A nanobody against an archaeal DUF3227 protein

The target is a DUF3227 domain-containing protein from a Candidatus Bathyarchaeota archaeon, possibly one domain of it: MKEEFEAIFEEAVDKGLSIIGSVSKEVILHFMSENYGVKKGSMGSDPSRIHEALMGILGDGARFAEKCILSALCELTGLEPITVKDKGFVEAIREIRRIYEEKRSRSPGI

The starting binder is a nanobody of 113 residues: EVQLVESGGGVVQPGGSLRLSCVASRITVRLSLMAWYRQTPGNQRDWLATINTGGSANYADSVKGRFTVSRDNAKNTVYLQMNSLRPEDTALYYCRDIRRDYWGQGTLVTVSS

Modelled complex:
């Protein structure tokens, strides 16, 4: 995990999937790792791969899982959910990352 | 208000070790995404490590393998174990509650022979 945002996004995935259920989360994470190469410690680097994995594992249920993940990510980054209301999963994450990293660069460096 | 108090900084020789502590009040560290940063003069605060609510940790490449983040939920404390210290690790070290954007006051680590 090379970037701060990627660590935050990984936490958002964990929190979002936990809303579905703790047993379901562990099963989903297992198949993300085994079938899609999405592993803890590096899953934050490729939102497109997470989207692909959730669609493959959950089918129609992926939309709800992604909504939960985006909600958690907004909470962790201090953004309102409306910020990404009309965006797809990958596009929403890209926008949240842009806003978060801009805020981080404006913080005093002292 | 949330308070985060770092401690454990000091002067150490290259190759030495230190353990930093971050004691939290008015938040529960078990339920929070907590992180460590460091800052040198004239630079922004660099992210080092995060410990998530599940207890899993993530590290910046510059410290991976040398630094370990952990927590003691009973003491509401987050730790940063720093091994194999180098002169470039000299910095002011901060802990942060990422969601709430609260920072501690920092603890100074000096690595010097």
């Amino acid at each position: 995990m090379k970037e701060e945002f990627e660590a935050i996004f990984e936490e958002a995935v964990d929190k979002g999937l936990s809303i579905i259920g703790s047993v379901s989360k562990e099963v989903i994470l297992h198949f993300m790792s085994e079938n899609y190469g999405v592993k803890k410690g590096s899953m934050g680097s490729d939102p497109s791969r997470i989207h692909e994995a959730l669609m493959g594992i959950l089918g129609d249920g992926a939309r709800f899982a992604e909504k939960c993940i985006l909600s958690a990510l907004c909470e962790l980054t201090g953004l309102e959910p409306i910020t990404v209301k009309d965006k797809g999963f990958v596009e929403a994450i890209r926008e949240i990352r842009r806003i978060y990293e801009e805020k981080r660069s404006r913080s005093p460096g002292i | 208000e949330v308070q985060l108090v770092e401690s454990g900084g000091g002067v150490v020789q290259p190759g030495g070790s230190l353990r930093l502590s971050c004691v939290a009040s008015r938040i529960t560290v078990r339920l929070s995404l907590m992180a460590w940063y460091r800052q040198t003069p004239g630079n922004q605060r660099d992210w080092l490590a995060t410990i998530n609510t599940g207890g899993s940790a993530n590290y910046a490449d510059s410290v991976k393998g040398r630094f370990t983040v952990s927590r003691d939920n009973a003491k509401n404390t987050v730790y940063l174990q720093m091994n194999s210290l180098r002169p470039e690790d000299t910095a002011l070290y901060y802990c942060r509650d990422i969601r709430r954007d609260y920072w501690g006051q920092g603890t100074l680590v000096t690595v010097s022979s």

The site is mostly helical. It includes the target's acidic Glu4, Glu10, Glu11 and Glu75, nonpolar Ala7, Ile8 and Leu76, and a stretch bearing Tyr100, Lys103 and Arg104. Numbering runs sequentially along each chain, without an antibody scheme.

Every structure and every verdict on binding here is computed, not measured. Each candidate carries one or more swaps in the binder and is compared with the reference, the best design so far.

How does swapping Asn58 to Asp affect the predicted favourability of binding?

Prediction: It falls sharply. In the reference, this CDR2 asparagine rests against the target's Met1 and Ala7, whereas the candidate has no reliable pose. Aspartate is similar in shape, so the likely problem is its negative charge near the target's Glu10.

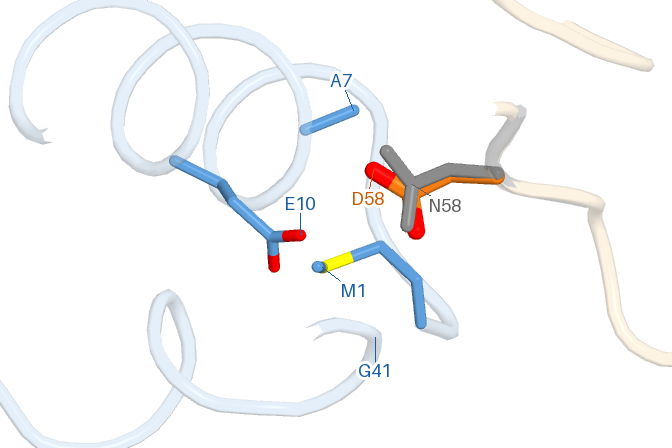
Asn58 to Asp, overlaid on the reference pose near the target's Met1, Ala7 and Glu10, with the old side chain gray, the new one orange and target residues blue. The close-ups each come from a single predicted structure, whose polar contacts are dashed; only those that persist from model to model count as bonds in the text.

Do Asn52 to Ser and Arg99 to Leu together bring a predicted gain in affinity?

Prediction: No, they greatly reduce it. Asn52 in CDR2 lies against the target's Glu11, while Arg99 in CDR3 touches Leu76 and forms a salt bridge with Glu75. Serine has less reach and leucine has no charge, but the candidate cannot be placed with confidence, and neither swap can be blamed alone.

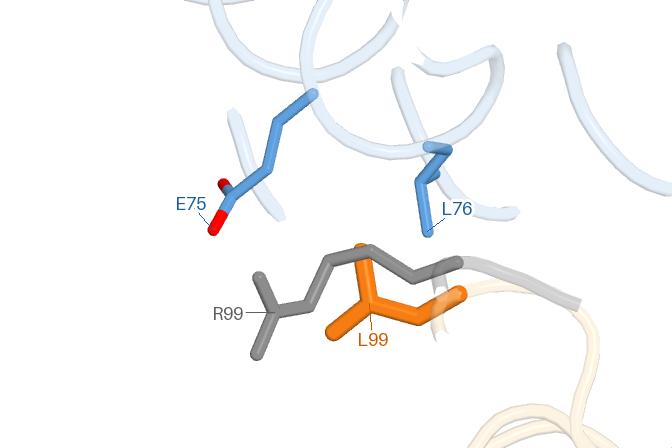
Arg99 to Leu beside the target's Glu75 and Leu76.

Does Ser32 to Asn make for a better or a worse binder in the model?

Prediction: A better binder. Neither side chain at this CDR1 position keeps steady contact with the target. Elsewhere, the binder's Thr53 loses its hydrogen bond to Glu11 and its Arg99 leaves Leu76, so the contacts do not explain the gain. Asn32 joins the reference.

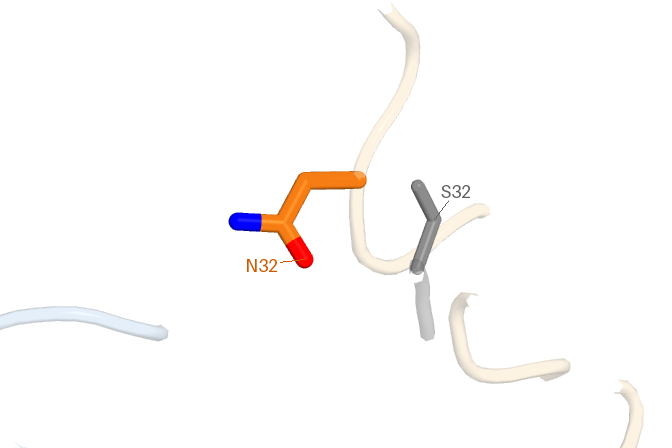
Ser32 to Asn, with no target residue near enough to draw.

Is pairing Leu33 to His with Arg96 to Asp bad news for predicted binding?

Prediction: Yes, very bad news. Leu33 in CDR1 sits against the target's Ile8 and Leu76. Arg96 in CDR3 makes a salt bridge with the target's Glu4 and a hydrogen bond to its Tyr100, despite the like charge of Arg104 nearby. No dependable pose emerges for the candidate. A polar ring on a greasy patch and an acid facing Glu4 could each contribute.

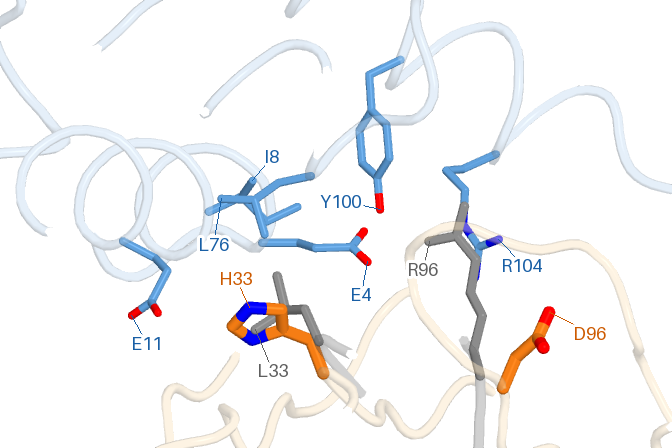
Leu33 to His and Arg96 to Asp among the target's Glu4, Ile8, Leu76 and Tyr100.

What does Arg99 to Phe do to the computed favourability of binding?

Prediction: It drops steeply. Phenylalanine still leans on the target's Glu75 but cannot form arginine's salt bridge, and the binder's Leu33 loses touch with Leu76. This acidic spot seems to suit a positive side chain better than a hydrophobic one.

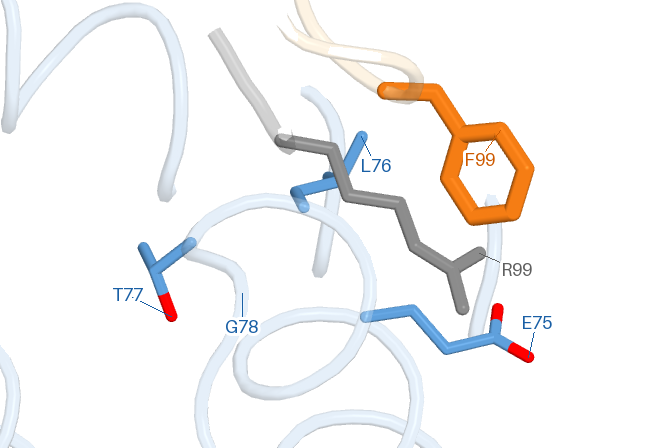
Arg99 to Phe next to the target's Glu75 and Leu76.

Is Ile98 to Phe expected to be a gain-of-affinity swap?

Prediction: No, it costs a great deal of affinity. Ile98 in CDR3 nestles against the target's Ile8 and Tyr100, and with phenylalanine the pose is uncertain. Both side chains are hydrophobic, which suggests that the larger, flat ring does not fit the space.

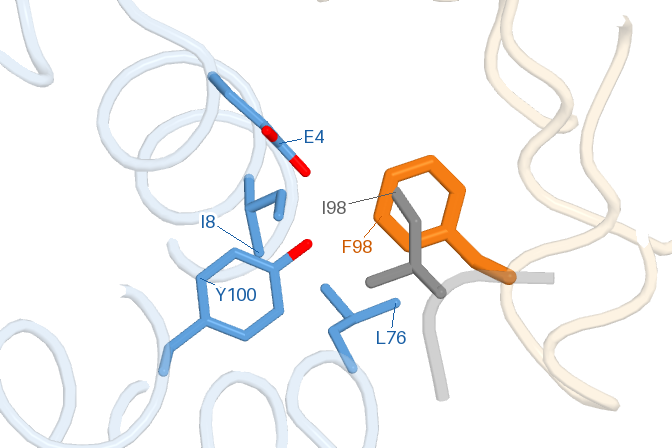
Ile98 to Phe near the target's Ile8 and Tyr100.

Would Arg96 to Leu be predicted to give a better or a worse binder?

Prediction: A worse binder. Leucine gives up the salt bridge to the target's Glu4 and the hydrogen bond to its Tyr100, and settles against Arg104. That target arginine gains a salt bridge with the binder's Asp101 but loses a backbone hydrogen bond with the binder's Arg45. Removing the like-charge pairing apparently does not repay these losses.

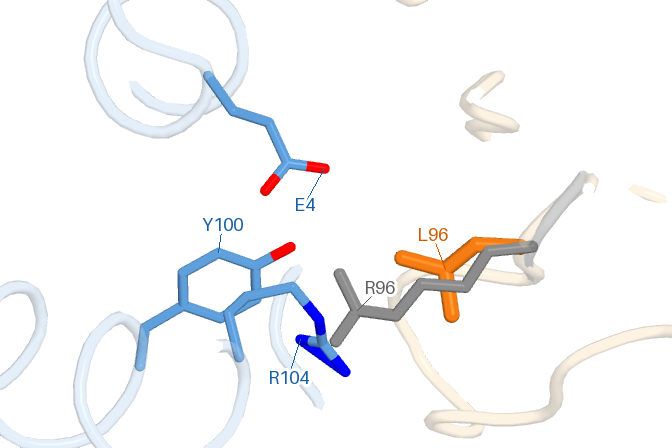
Arg96 to Leu with the target's Glu4, Tyr100 and Arg104.

Is Asp101 to Trp bad news for modelled binding?

Prediction: No, it is good news. The CDR3 aspartate only grazes the target's Lys103, while tryptophan spreads across the target's Tyr100, Lys103 and Arg104. Lysine and arginine have long hydrocarbon stems, and these, with the tyrosine ring, probably offer a good bed for a broad aromatic group. Trp101 is carried forward.

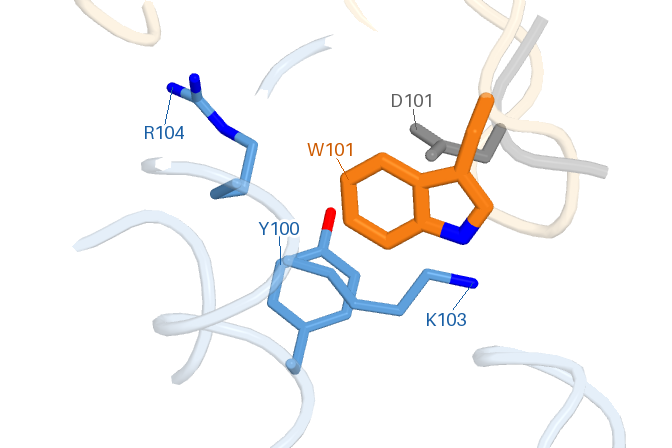
Asp101 to Trp beside the target's Tyr100, Lys103 and Arg104.

How does the predicted favourability of binding respond to Ile98 to Asp?

Prediction: It goes far down. Isoleucine fits against the target's Ile8 and Tyr100, but the aspartate candidate finds no convincing pose. Burying a charge there, close to the target's Glu4, would be costly. Given the phenylalanine result, both shape and hydrophobicity seem to matter.

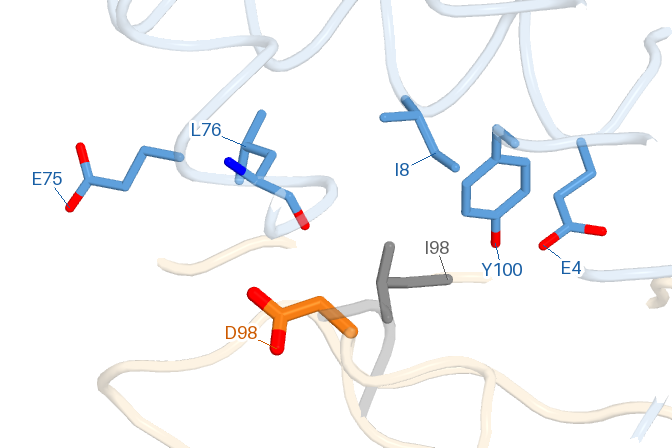
Ile98 to Asp, overlaid on the reference pose near the target's Glu4, Ile8 and Tyr100.

Does Trp101 to Arg raise the computed affinity?

Prediction: No, it lowers it considerably. Arginine keeps contact with the target's Lys103 but loses tryptophan's packing with the target's Tyr100 and Arg104, and it brings a positive charge near Arg106. Lost surface and repulsion from this basic stretch plausibly act together.

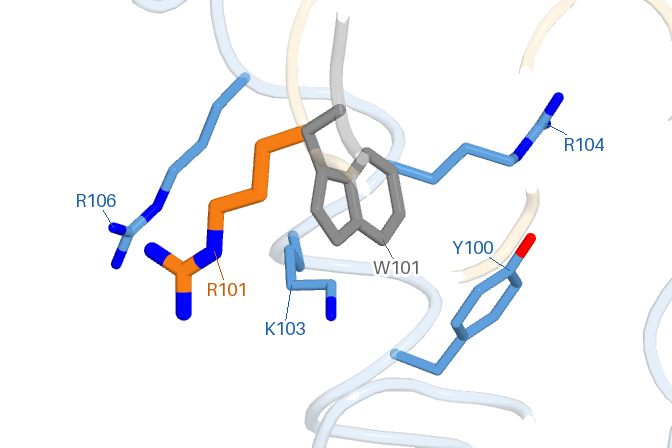
Trp101 to Arg among the target's Tyr100, Lys103, Arg104 and Arg106.

Is the binder modelled as better or worse with Asn58 to Glu?

Prediction: Much worse. Glutamate keeps asparagine's contact with the target's Ala7 and adds a salt bridge to Lys2, which the binder's Trp47 now also touches. However, it sits close to the target's Glu10, and the binder's Asp61 loses its hydrogen bond to the Met1 backbone. As with aspartate, an acid seems unwelcome here, even with a new salt bridge.

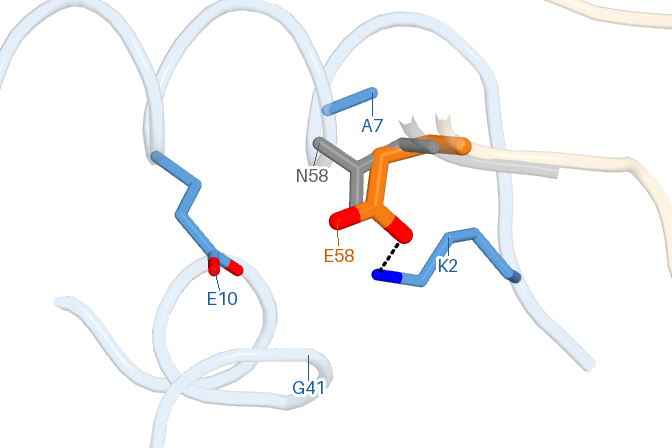
Asn58 to Glu near the target's Lys2, Ala7 and Glu10.

Do Thr50 to Asp and Tyr59 to Asp together spell trouble for predicted binding?

Prediction: Yes, serious trouble. In CDR2, Thr50 only brushes the target's Ala7 and Tyr59 has no lasting target contact, yet the candidate yields no trustworthy pose. Extra negative charge near an acidic helix, or a disturbance of the nanobody itself, could be responsible, and the two swaps cannot be separated.

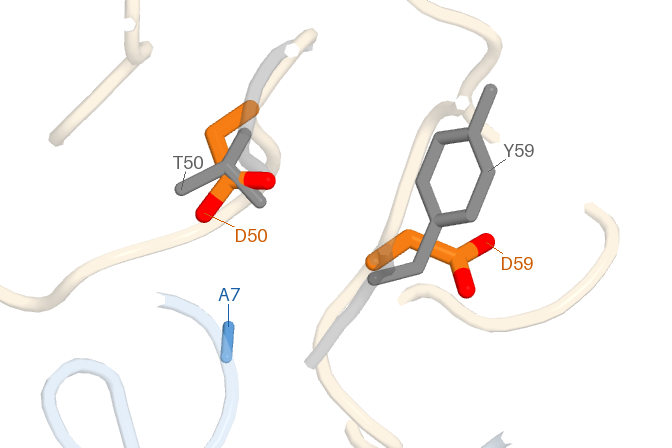
Thr50 to Asp and Tyr59 to Asp, overlaid on the reference pose with the target's Ala7.

How do Leu33 to Trp and Asn52 to Asp jointly affect the expected favourability of binding?

Prediction: It declines heavily. Tryptophan keeps leucine's contacts with the target's Ile8 and Glu11 but trades Leu76 for Ala7. Asn52 is hydrogen-bonded to Glu11, whereas aspartate, which lacks the amide donor, makes no steady contact. The binder's Arg45 and Asp61 also lose their backbone hydrogen bonds with the target, and its Trp47 leaves Ala7. The whole interface may have shifted, through either swap or both.

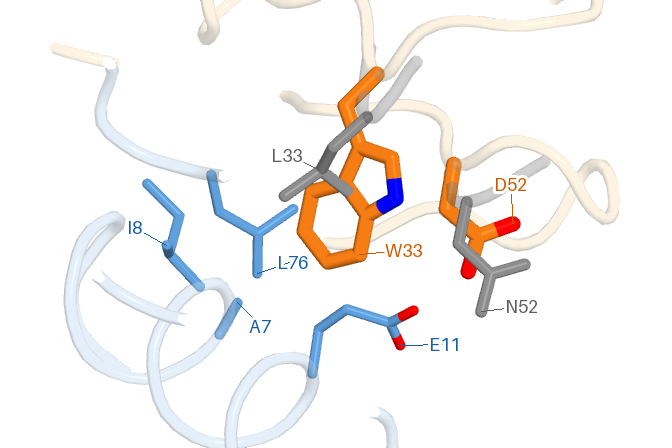
Leu33 to Trp and Asn52 to Asp with the target's Ala7, Ile8, Glu11 and Leu76.

Is Leu33 to Ile predicted to gain affinity?

Prediction: No, affinity is much reduced. Isoleucine still meets the target's Glu11 and Leu76 but misses Ile8. The binder's Arg96 is no longer close to the target's Arg104, which brings no rescue. Since isoleucine differs from leucine only in where it branches, this position appears to demand a precise shape.

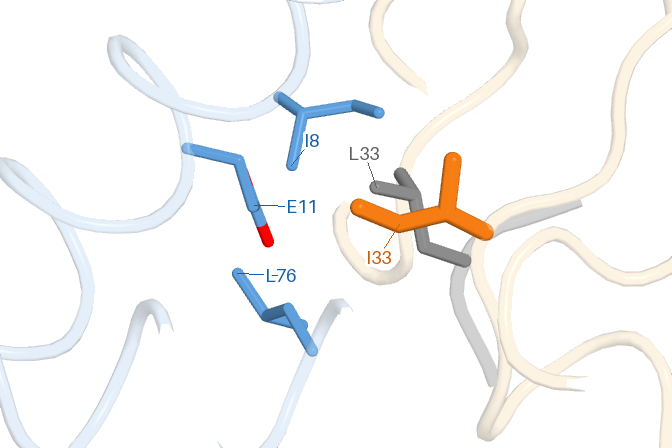
Leu33 to Ile beside the target's Ile8, Glu11 and Leu76.

Does Arg96 to Gln leave a better or a worse predicted binder?

Prediction: A far worse one, with no settled pose. Glutamine can donate hydrogen bonds, but it is shorter than arginine and cannot reproduce the salt bridge with the target's Glu4. Leucine lacks that bridge too, which points to the charge being valuable, though the contacts leave open why glutamine fares so poorly.

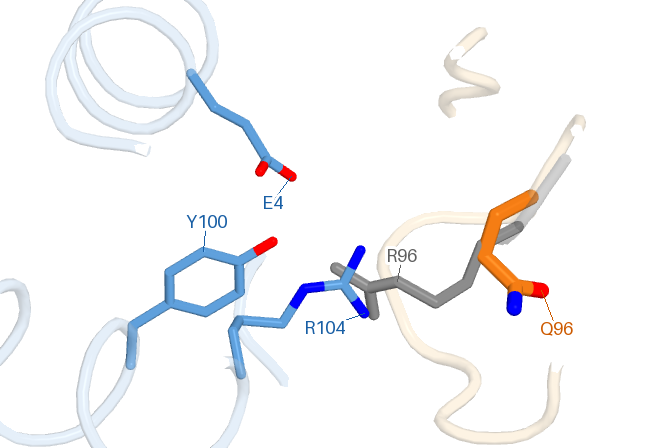
Arg96 to Gln near the target's Glu4, Tyr100 and Arg104.

Is combining Ser56 to Arg with Asn58 to Trp bad news for computed binding?

Prediction: No, the news is good. Ser56 in CDR2 has no steady partner, while arginine reaches the target's Glu10 to form a salt bridge. Tryptophan extends asparagine's contact with the target's Ala7 to Met1 and Glu11, and the binder's Arg96 is no longer near Arg104. Complementary charge and broader packing could both help, but neither swap is tested alone. Both enter the reference.

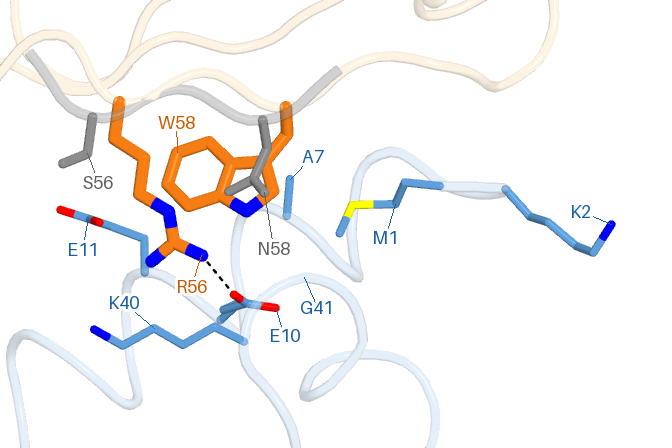
Ser56 to Arg and Asn58 to Trp with the target's Met1, Ala7, Glu10 and Glu11.

What happens to the modelled favourability of binding with the binder's Arg100 to Gly?

Prediction: It goes up. Neither residue at this CDR3 position holds a contact with the target. Next door, however, the binder's Trp101 gains a hydrogen bond to the backbone of the target's Thr77, while Arg96 is again near Arg104. Glycine's flexibility may let the loop seat the tryptophan better. Gly100 is kept.

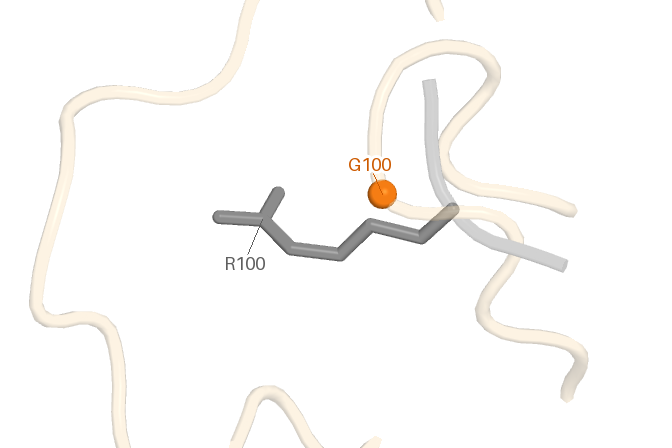
The binder's Arg100 to Gly, with no target residue within drawing range.

Does Leu33 to His, on its own, improve the expected affinity?

Prediction: No, it weakens it greatly. Histidine retains only Leu76 from leucine's contacts with the target, letting go of Ile8 and Glu11. The binder's Arg56 stops packing against Glu10, its Arg99 shifts from Glu75 to Leu76, and its Arg96 parts from Arg104. A polar ring seems a poor substitute for leucine's nonpolar shape.

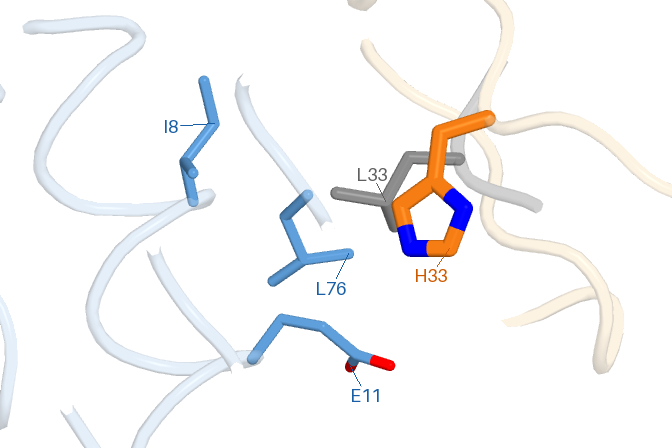
Leu33 to His near the target's Ile8, Glu11 and Leu76.

The best design overall combines Ser32 to Asn, Ser56 to Arg, Asn58 to Trp, Arg100 to Gly and Asp101 to Trp. It is predicted to bind far better than the start, with a confidently modelled interface, and its sequence is: EVQLVESGGGVVQPGGSLRLSCVASRITVRLNLMAWYRQTPGNQRDWLATINTGGRAWYADSVKGRFTVSRDNAKNTVYLQMNSLRPEDTALYYCRDIRGWYWGQGTLVTVSS

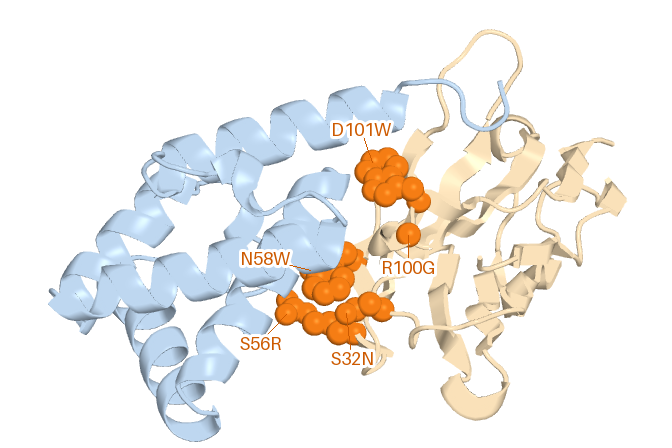
The whole final complex, with the target pale blue, the binder pale orange and the side chains that differ from the start as orange spheres.

What does this target want from a binder?

The predictions favor a closely fitted hydrophobic centre, with the binder's Leu33 on the target's Ile8 and Leu76, and Ile98 on the target's Ile8 and Tyr100. Around it they favor partners for the target's glutamates: Arg96 for Glu4, Asn52 for Glu11, Arg99 beside Glu75 (though that salt bridge is absent from the final model) and Arg56 for Glu10. Broad aromatic side chains suit the flanks, with Trp101 across the target's Tyr100, Lys103 and Arg104, and Trp58, tested only alongside Arg56, over Ala7 and Glu11. Asn32 and Gly100 are favored without steady contacts of their own.

The binder's framework also carries the modelled interface, although no swap tests it. Tyr37 hydrogen-bonds to the target's Glu4, Trp47 covers Glu3, Glu4 and Ala7, Asp61 meets Met1, and Arg45 and Trp103 lie against Arg104 and Pro108.

The predictions argue against acids in CDR2, especially at 58, against altering the shape or polarity of Leu33 or Ile98, against uncharged replacements for Arg96 or Arg99, and against a positive charge at 101, which faces the target's basic stretch.